# Designing a minibinder against a Sandaracinus amylolyticus STAS/SEC14 domain-containing protein

This site posed the problem of covering nonpolar surface while also satisfying nearby charges. The target, a STAS/SEC14 domain-containing protein from Sandaracinus amylolyticus, presented helices and loops in which prolines, alanines and a valine lay close to arginines, a lysine and acidic residues. The starting design was a helical minibinder of 93 residues.

Target sequence: MKLPRRISRYDAENDLLFVDATGIKASTIEMVDAIFDELDALAEKYPGRYAMICWKDVEIGSPAVAAHYGARAAKWNARLAGAVRYAANDPVLRSYIRTEALKHQKSGMRSNLFETYEEALQAVREMRDARKRA

Starting binder sequence: NKKFFKFMSKEELKEFIEELEELLREIERSEDNPESLKIDKDRFVKILKKIFKYSPESKSFFDLIVKAIRYINDKEILEDVAKDWLEALEKAQ

Modelled complex:
Amino acid sequence: MKLPRRISRYDAENDLLFVDATGIKASTIEMVDAIFDELDALAEKYPGRYAMICWKDVEIGSPAVAAHYGARAAKWNARLAGAVRYAANDPVLRSYIRTEALKHQKSGMRSNLFETYEEALQAVREMRDARKRA
Amino acid sequence: NKKFFKFMSKEELKEFIEELEELLREIERSEDNPESLKIDKDRFVKILKKIFKYSPESKSFFDLIVKAIRYINDKEILEDVAKDWLEALEKAQ
């Protein structure tokens, strides 16, 4: 199965992986695999980057799909320096995202979920600045 | 949101909103240590299980949410998650 559009790119200006999941209705295991096959390929090409993920209007279709999503996301996030997420407008989904993100955070960062692109990008800059001071 | 609260009356929604508000006050008063956090997480899970009785067909999703809450190791994150559910109930009113 293939996604209806490409959802990810390398953002050279900001040196990060950008994922625009806007409007994705992840209703099947096969769709989740298609999502992460694309994301894994990009992370293989550009290892060790931060990722920014837009969650606007995303839905997860069933508990089995959500569990599969979580398993694939864990493996994908392990390839990254870190990830920030934004625009999750469903509060139930947002609560799930907050707790899934904890599995991949190494720092004392309180939250990696933001309302806007600009807030998420600023968080990446702050994480990079903190690493530079080391 | 709407699919979890579809069969709740306005009075039931109000009661769960009040339970979550009280939980949030208790979390604020709690010491920031693993024992207090576990007590607060267990109380949150009990509230969610009562809410989820109104959507028994979603039991597997409830179990996933409950499991995710148990991974919380930070008092402020627990507060944020509880606030998300409070917002969901308030939007359903």

All structures and changes in binding came from computation, not experiment. Each variant was built on and compared with the reference, the best design up to that point.

## Ala68Ile

Binder Ala68, in helix 3, rested against target Thr99. Replacing it with isoleucine was predicted to destabilize the complex severely, and no reliable binding arrangement emerged. The helix probably lay too close to the target here to admit a branched side chain.

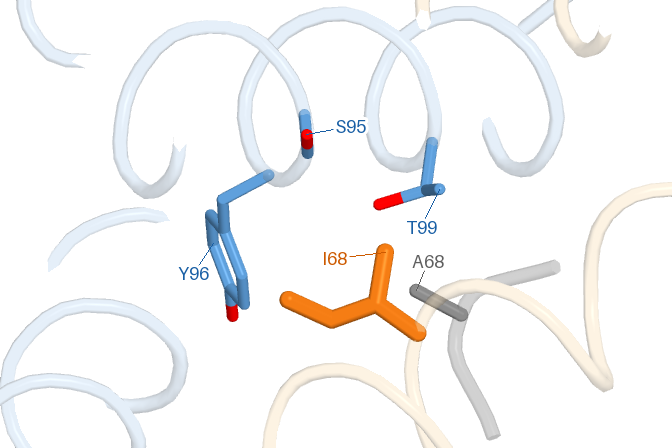
Ala68Ile near target Ser95, Tyr96 and Thr99, with the old side chain in gray, the new one in orange and target residues in blue. Only one of the repeated predictions is pictured each time, with dashes for its possible hydrogen bonds; some don't hold up in repeat predictions, and the text doesn't count them.

## Lys67Trp + Ala68Ile + Asp80Glu

In binder helix 3, Lys67 had no consistent partner and Ala68 touched target Thr99. Asp80, in helix 4, formed salt bridges with target Arg98 and Arg110. The variant scored far below the reference, and its placement was uncertain. Ala68Ile had done as much alone, so little could be learned about the other substitutions.

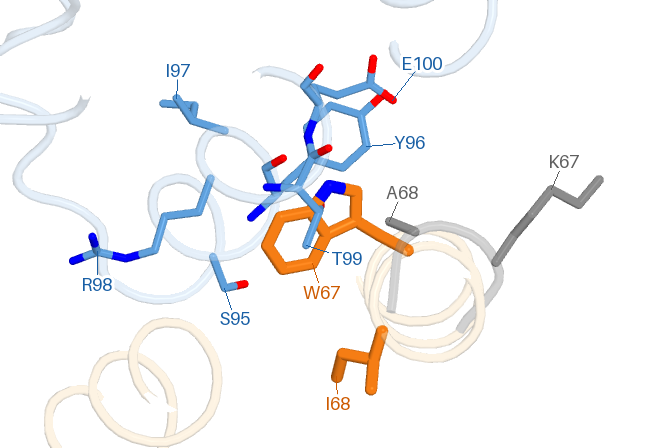
Lys67Trp and Ala68Ile, overlaid on the reference pose, with target Ser95 through Glu100.

## Ala88Gly

Binder Ala88, in helix 4, lay against target Pro91. Predicted affinity was essentially unchanged with glycine, and the reference was retained. Gly88 only grazed target Pro91 and Val92. Binder Phe4 and Phe5 gained nonpolar contacts while Phe61, Ile72 and Trp85 lost some, so the gains and losses may have cancelled.

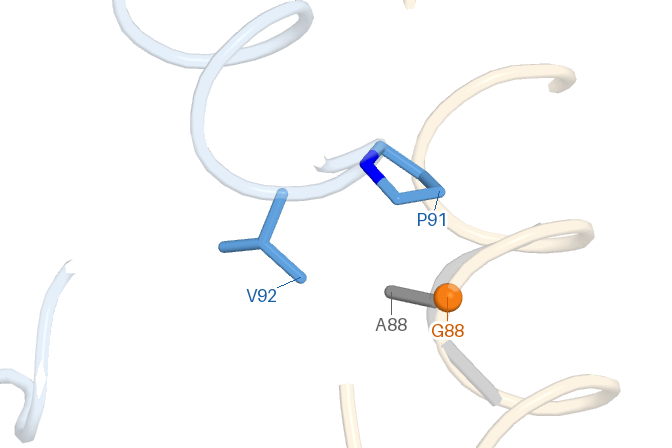
Ala88Gly beside target Pro91 and Val92, with the old binder overlaid on the new pose.

## Asp84Asn

Binder Asp84, in helix 4, made salt bridges with target Arg94 and Arg98 and a hydrogen bond to the backbone of target Ser95. The asparagine variant scored below the reference and could not be placed with confidence. Asparagine has nearly the shape of aspartate but no charge, which suggested that the arginines needed an anionic partner.

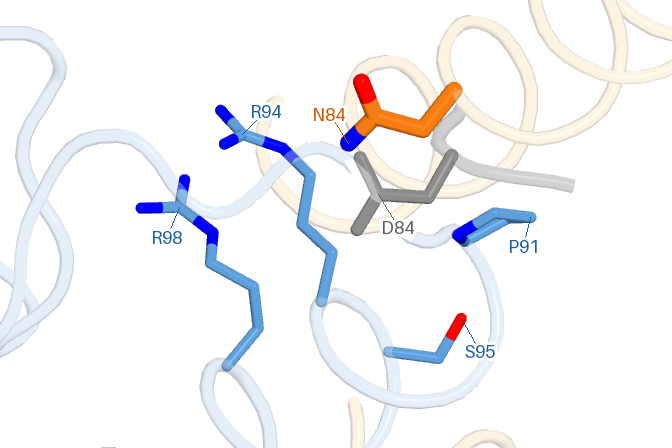
Asp84Asn among target Pro91, Arg94, Ser95 and Arg98.

## Phe61Gln

The ring of binder Phe61, in helix 3, touched target Pro63 and Val92. With glutamine there, predicted affinity rose sharply, and this variant became the reference.

Gln61 kept only the Val92 contact. Binder Ile65 shifted from target Tyr96 to Val92, Trp85 reached target Pro91, and Asp84 lost its contacts with target Ser95. These changes did not clearly explain so large a gain. Possibly a slimmer, polar side chain let the helices settle better beside the target loop.

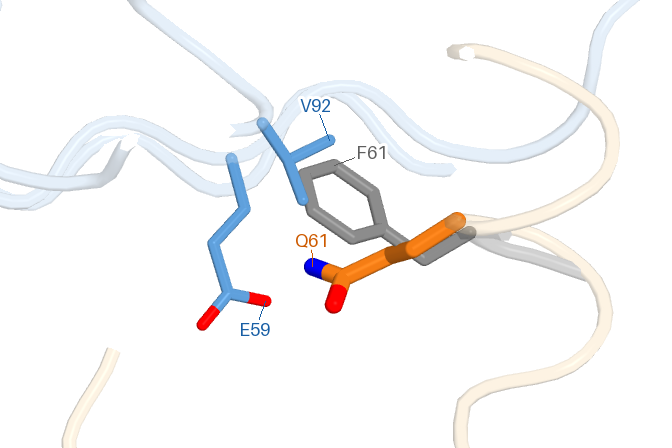
Phe61Gln near target Glu59 and Val92, with the old binder overlaid on the new pose.

## Glu76Asp

Binder Glu76, in helix 4, formed a salt bridge with target Arg110. Shortening it to aspartate left the variant scoring level with the reference, which stayed in place. Asp76 hardly reached the arginine, so this particular ion pair appeared to contribute little.

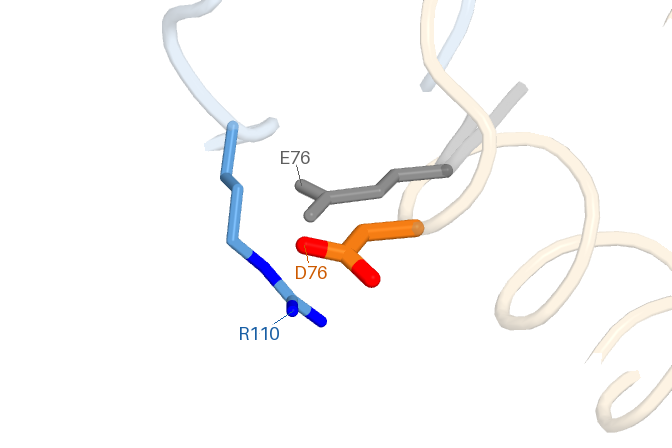
Glu76Asp and target Arg110.

## Ile77Val

Binder Ile77, also in helix 4, leaned on target Leu102. Valine made no appreciable difference to predicted affinity and was not adopted at this point. It kept the leucine contact, suggesting that isoleucine's extra carbon was dispensable.

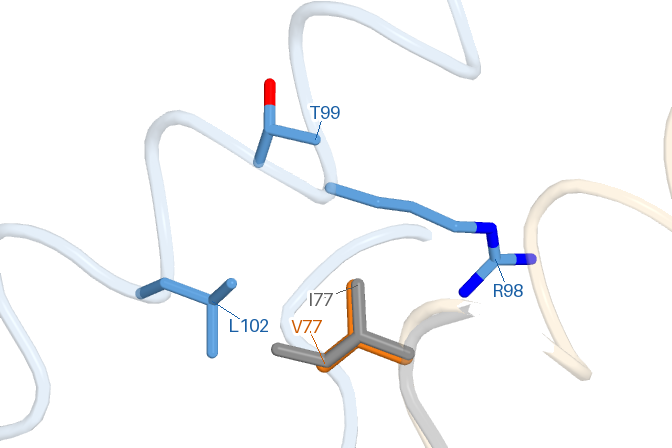
Ile77Val near target Arg98, Thr99 and Leu102.

## Ala68Ile on the Gln61 background

Binder Ala68 still touched target Thr99 in the Gln61 reference. Isoleucine again scored far below the reference, with no dependable model of the complex. The change at position 61 had apparently opened no extra room here.

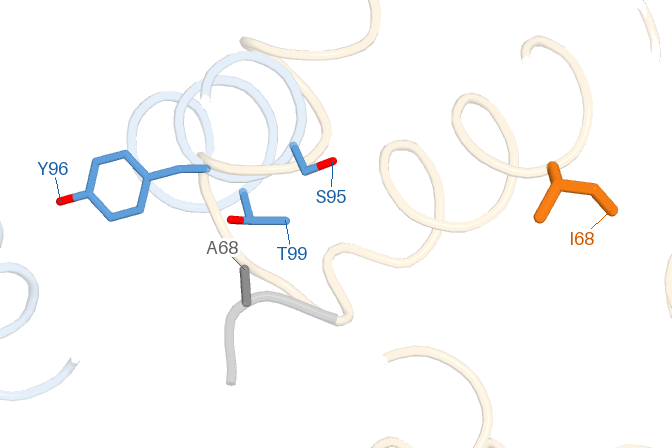
Ala68Ile, overlaid on the reference pose, with target Ser95, Tyr96 and Thr99.

## Phe52Tyr + Lys67Leu + Asp84Gln

Binder Phe52, in helix 2, brushed target Val92, Lys67 had no lasting contact, and Asp84 paired with target Arg94 and Arg98. Together the substitutions were predicted to destabilize the complex greatly, leaving its geometry uncertain. Loss of the charge at position 84 was a plausible contributor, given the asparagine result, but the effects could not be separated.

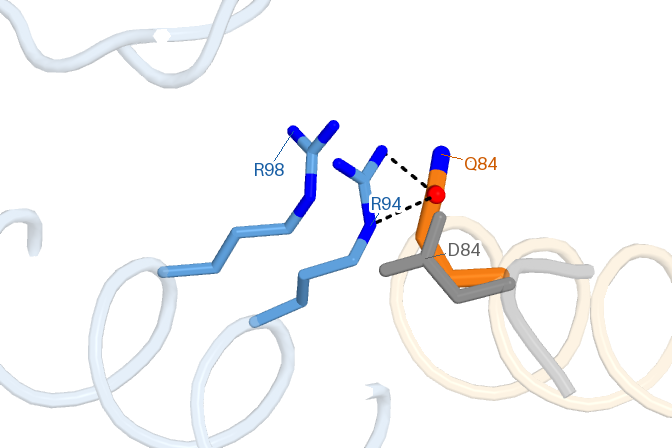
Asp84Gln with target Arg94 and Arg98.

## Asn1Ile + Leu64Val + Ala88Leu

At the binder's N-terminus, Asn1 lightly touched target Asn89 and Asp90. Leu64, in helix 3, skimmed target Pro63 and Ala66, while Ala88 sat against target Pro91. Predicted affinity fell steeply, and no convincing pose was found. Leucine may have crowded Pro91, or valine may have suited helix 3 poorly, but none of these substitutions was tested alone.

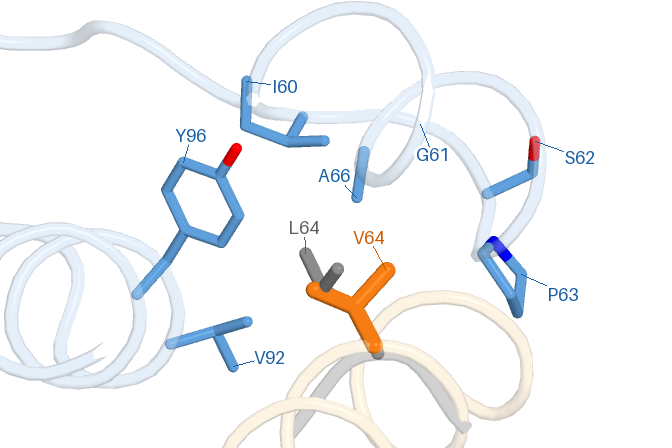
Leu64Val near target Ile60 through Pro63, Ala66, Val92 and Tyr96.

## Asp74Ala

Binder Asp74, in the loop between helices 3 and 4, made a salt bridge with target Arg110. The alanine variant scored far below the reference and had no well-defined placement. Besides pairing with arginine, aspartate can hydrogen bond to nearby backbone at the start of a helix, so its exact shape may have mattered as much as its charge.

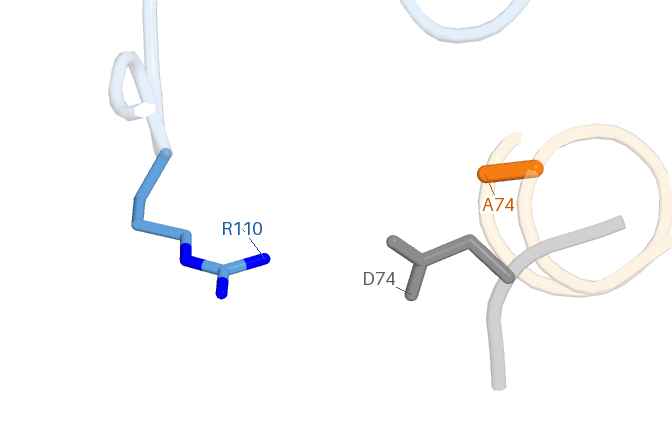
Asp74Ala, overlaid on the reference pose, with target Arg110.

## Phe52Tyr + Val81Glu + Asp84Glu

Binder Phe52 made glancing contact with target Val92. In helix 4, Val81 lay against target Ser95 and Arg98, and Asp84 bridged target Arg94 and Arg98. A large drop in predicted affinity followed, with no trustworthy pose. Keeping an acid at position 84 was thus not enough in this combination. Its longer reach, a charge buried at position 81 or the added hydroxyl at 52 could each have contributed.

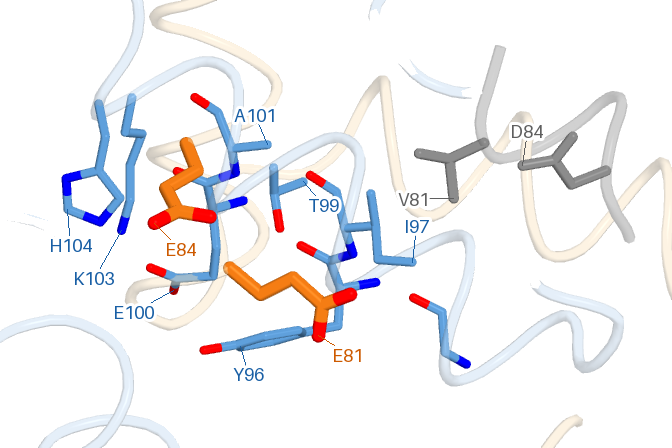
Asp84Glu and Val81Glu, overlaid on the reference pose, with target residues including Tyr96, Thr99, Glu100 and Lys103.

## Glu22Lys + Glu57Lys + Trp85Phe

Binder Glu22, in helix 1, and Glu57, in a loop, had no regular partners on the target. Trp85, in helix 4, covered target Pro91 and Val92 and hydrogen bonded to target Ser95. The variant scored about the same as the reference and was not carried forward.

Neither lysine engaged the target, and Phe85 kept the nonpolar contacts without the hydrogen bond. Binder Phe4 and Leu64 gained contacts, while Glu76 lost its salt bridge and Val81 its contact with target Arg98. Aromatic coverage seemed more important at position 85 than the hydrogen bond.

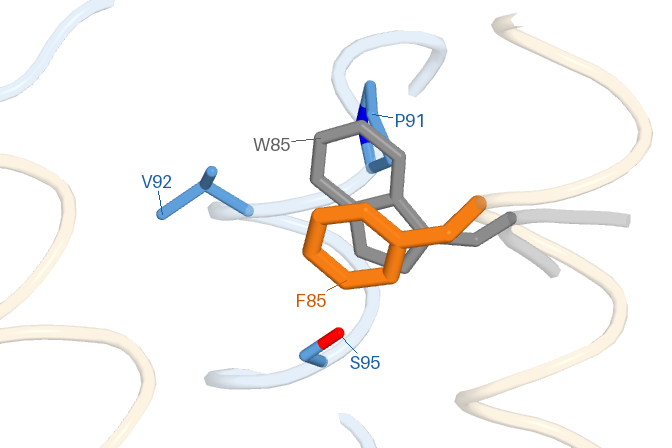
Trp85Phe against target Pro91, Val92 and Ser95.

## Asp84Ala

Binder Asp84 still held its salt bridges to target Arg94 and Arg98. Alanine was predicted to destabilize the complex. It touched target Pro91 and Arg94 but could pair with neither arginine, and binder Glu76 also lost its salt bridge. New contacts from helix 3 evidently did not compensate. As with asparagine, the missing charge was the likely cause.

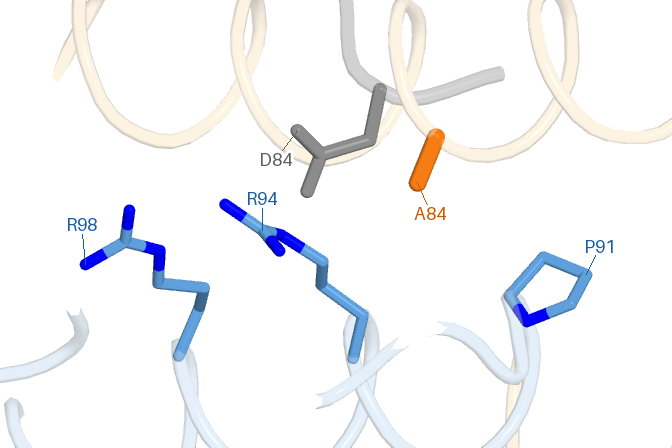
Asp84Ala near target Pro91, Arg94 and Arg98.

## Ile65Ala

Binder Ile65, in helix 3, pressed on target Val92. Predicted affinity rose with alanine, making this variant the reference.

Ala65 still touched Val92. Binder Lys3 gained a salt bridge with target Glu59, Ser60 met target Ser62, and Gln61 hydrogen bonded to the backbone of target Ile60. Binder Ala68 lost its contact with target Thr99, and Trp85 its hydrogen bond to target Ser95. Removing bulk probably let helix 3 sit closer to the target loop.

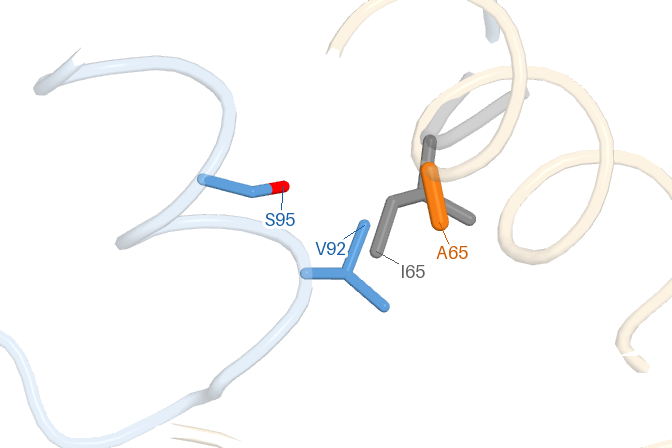
Ile65Ala beside target Val92 and Ser95.

## Glu22Asp + Lys67Trp + Ile77Val

Binder Glu22 had no steady partner, Lys67 now touched target Pro63, and Ile77 only grazed target Arg98 and Arg110. The combination was predicted to stabilize the complex and became the reference.

Trp67 spread across target Pro63, Ala66, Ala67 and Tyr96, a largely nonpolar patch suited to a broad ring. Val77 met target Arg98 and Leu102, while Asp22 made no consistent contact. Binder Ala68 gained a backbone hydrogen bond to target Thr99 and Trp85 regained its bond to target Ser95, although Ser60 and Ile72 lost contacts. The added packing offered a plausible explanation, but no variant isolated the tryptophan, so the gain belonged to the set.

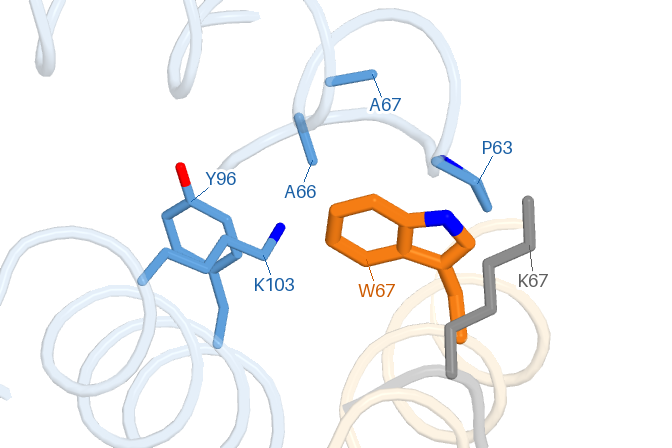
Lys67Trp with target Pro63, Ala66, Ala67, Tyr96 and Lys103.

## Asp74Glu

In this reference, binder Asp74 rested against target Leu102. Lengthening it to glutamate sent predicted affinity far down, and the complex could no longer be modelled confidently. Since both alanine and a longer acid had fared badly, the loop probably depended on aspartate's particular geometry.

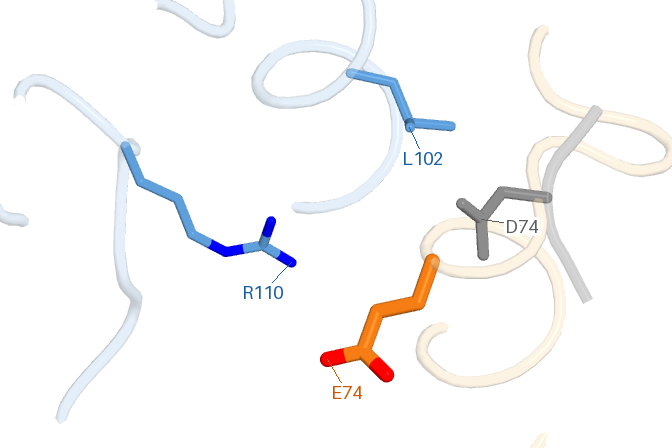
Asp74Glu, overlaid on the reference pose, with target Leu102 and Arg110.

## The resulting design

The best design overall carried Glu22Asp + Phe61Gln + Ile65Ala + Lys67Trp + Ile77Val. It scored far above the starting design, and its interface was predicted with confidence.

Final binder sequence: NKKFFKFMSKEELKEFIEELEDLLREIERSEDNPESLKIDKDRFVKILKKIFKYSPESKSQFDLAVWAIRYINDKEVLEDVAKDWLEALEKAQ

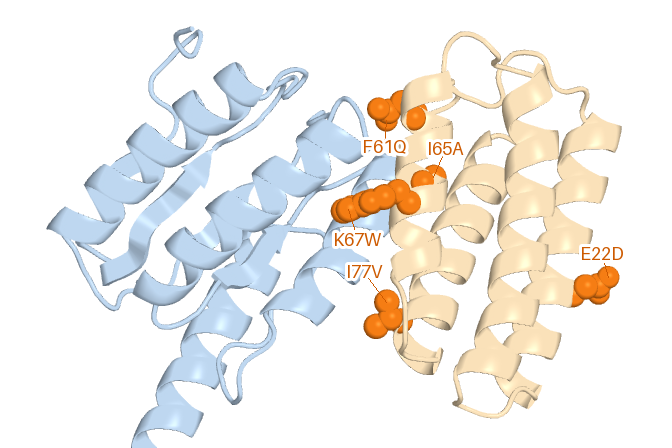
The whole final complex, with the target in pale blue, the binder in pale orange and side chains that differ from the start as orange spheres.

## What the target wants from a binder

The predictions favored a close-fitting helix 3, with glutamine at binder position 61 beside the backbone of target Ile60 and alanines at 65 and 68 facing target Val92 and Thr99. The best design also placed Leu64 against target Ile60, Pro63 and Val92, and Trp67 over the patch around target Pro63 and Tyr96, though neither was tested alone.

On helix 4, they favored aspartate at binder position 84 for target Arg94 and Arg98, with Asp80 also pairing with Arg98. Nonpolar side chains at 77 and 81 and an aromatic ring at 85 covered the target surface from Leu102 to Pro91. In the preceding loop, binder position 74 preferred aspartate to either replacement tried.

The computed results argued against phenylalanine at binder position 61, isoleucine at 65 or 68, a neutral residue at 84, and alanine or glutamate at 74. Modest trimming at binder positions 76, 77 and 88 made little predicted difference.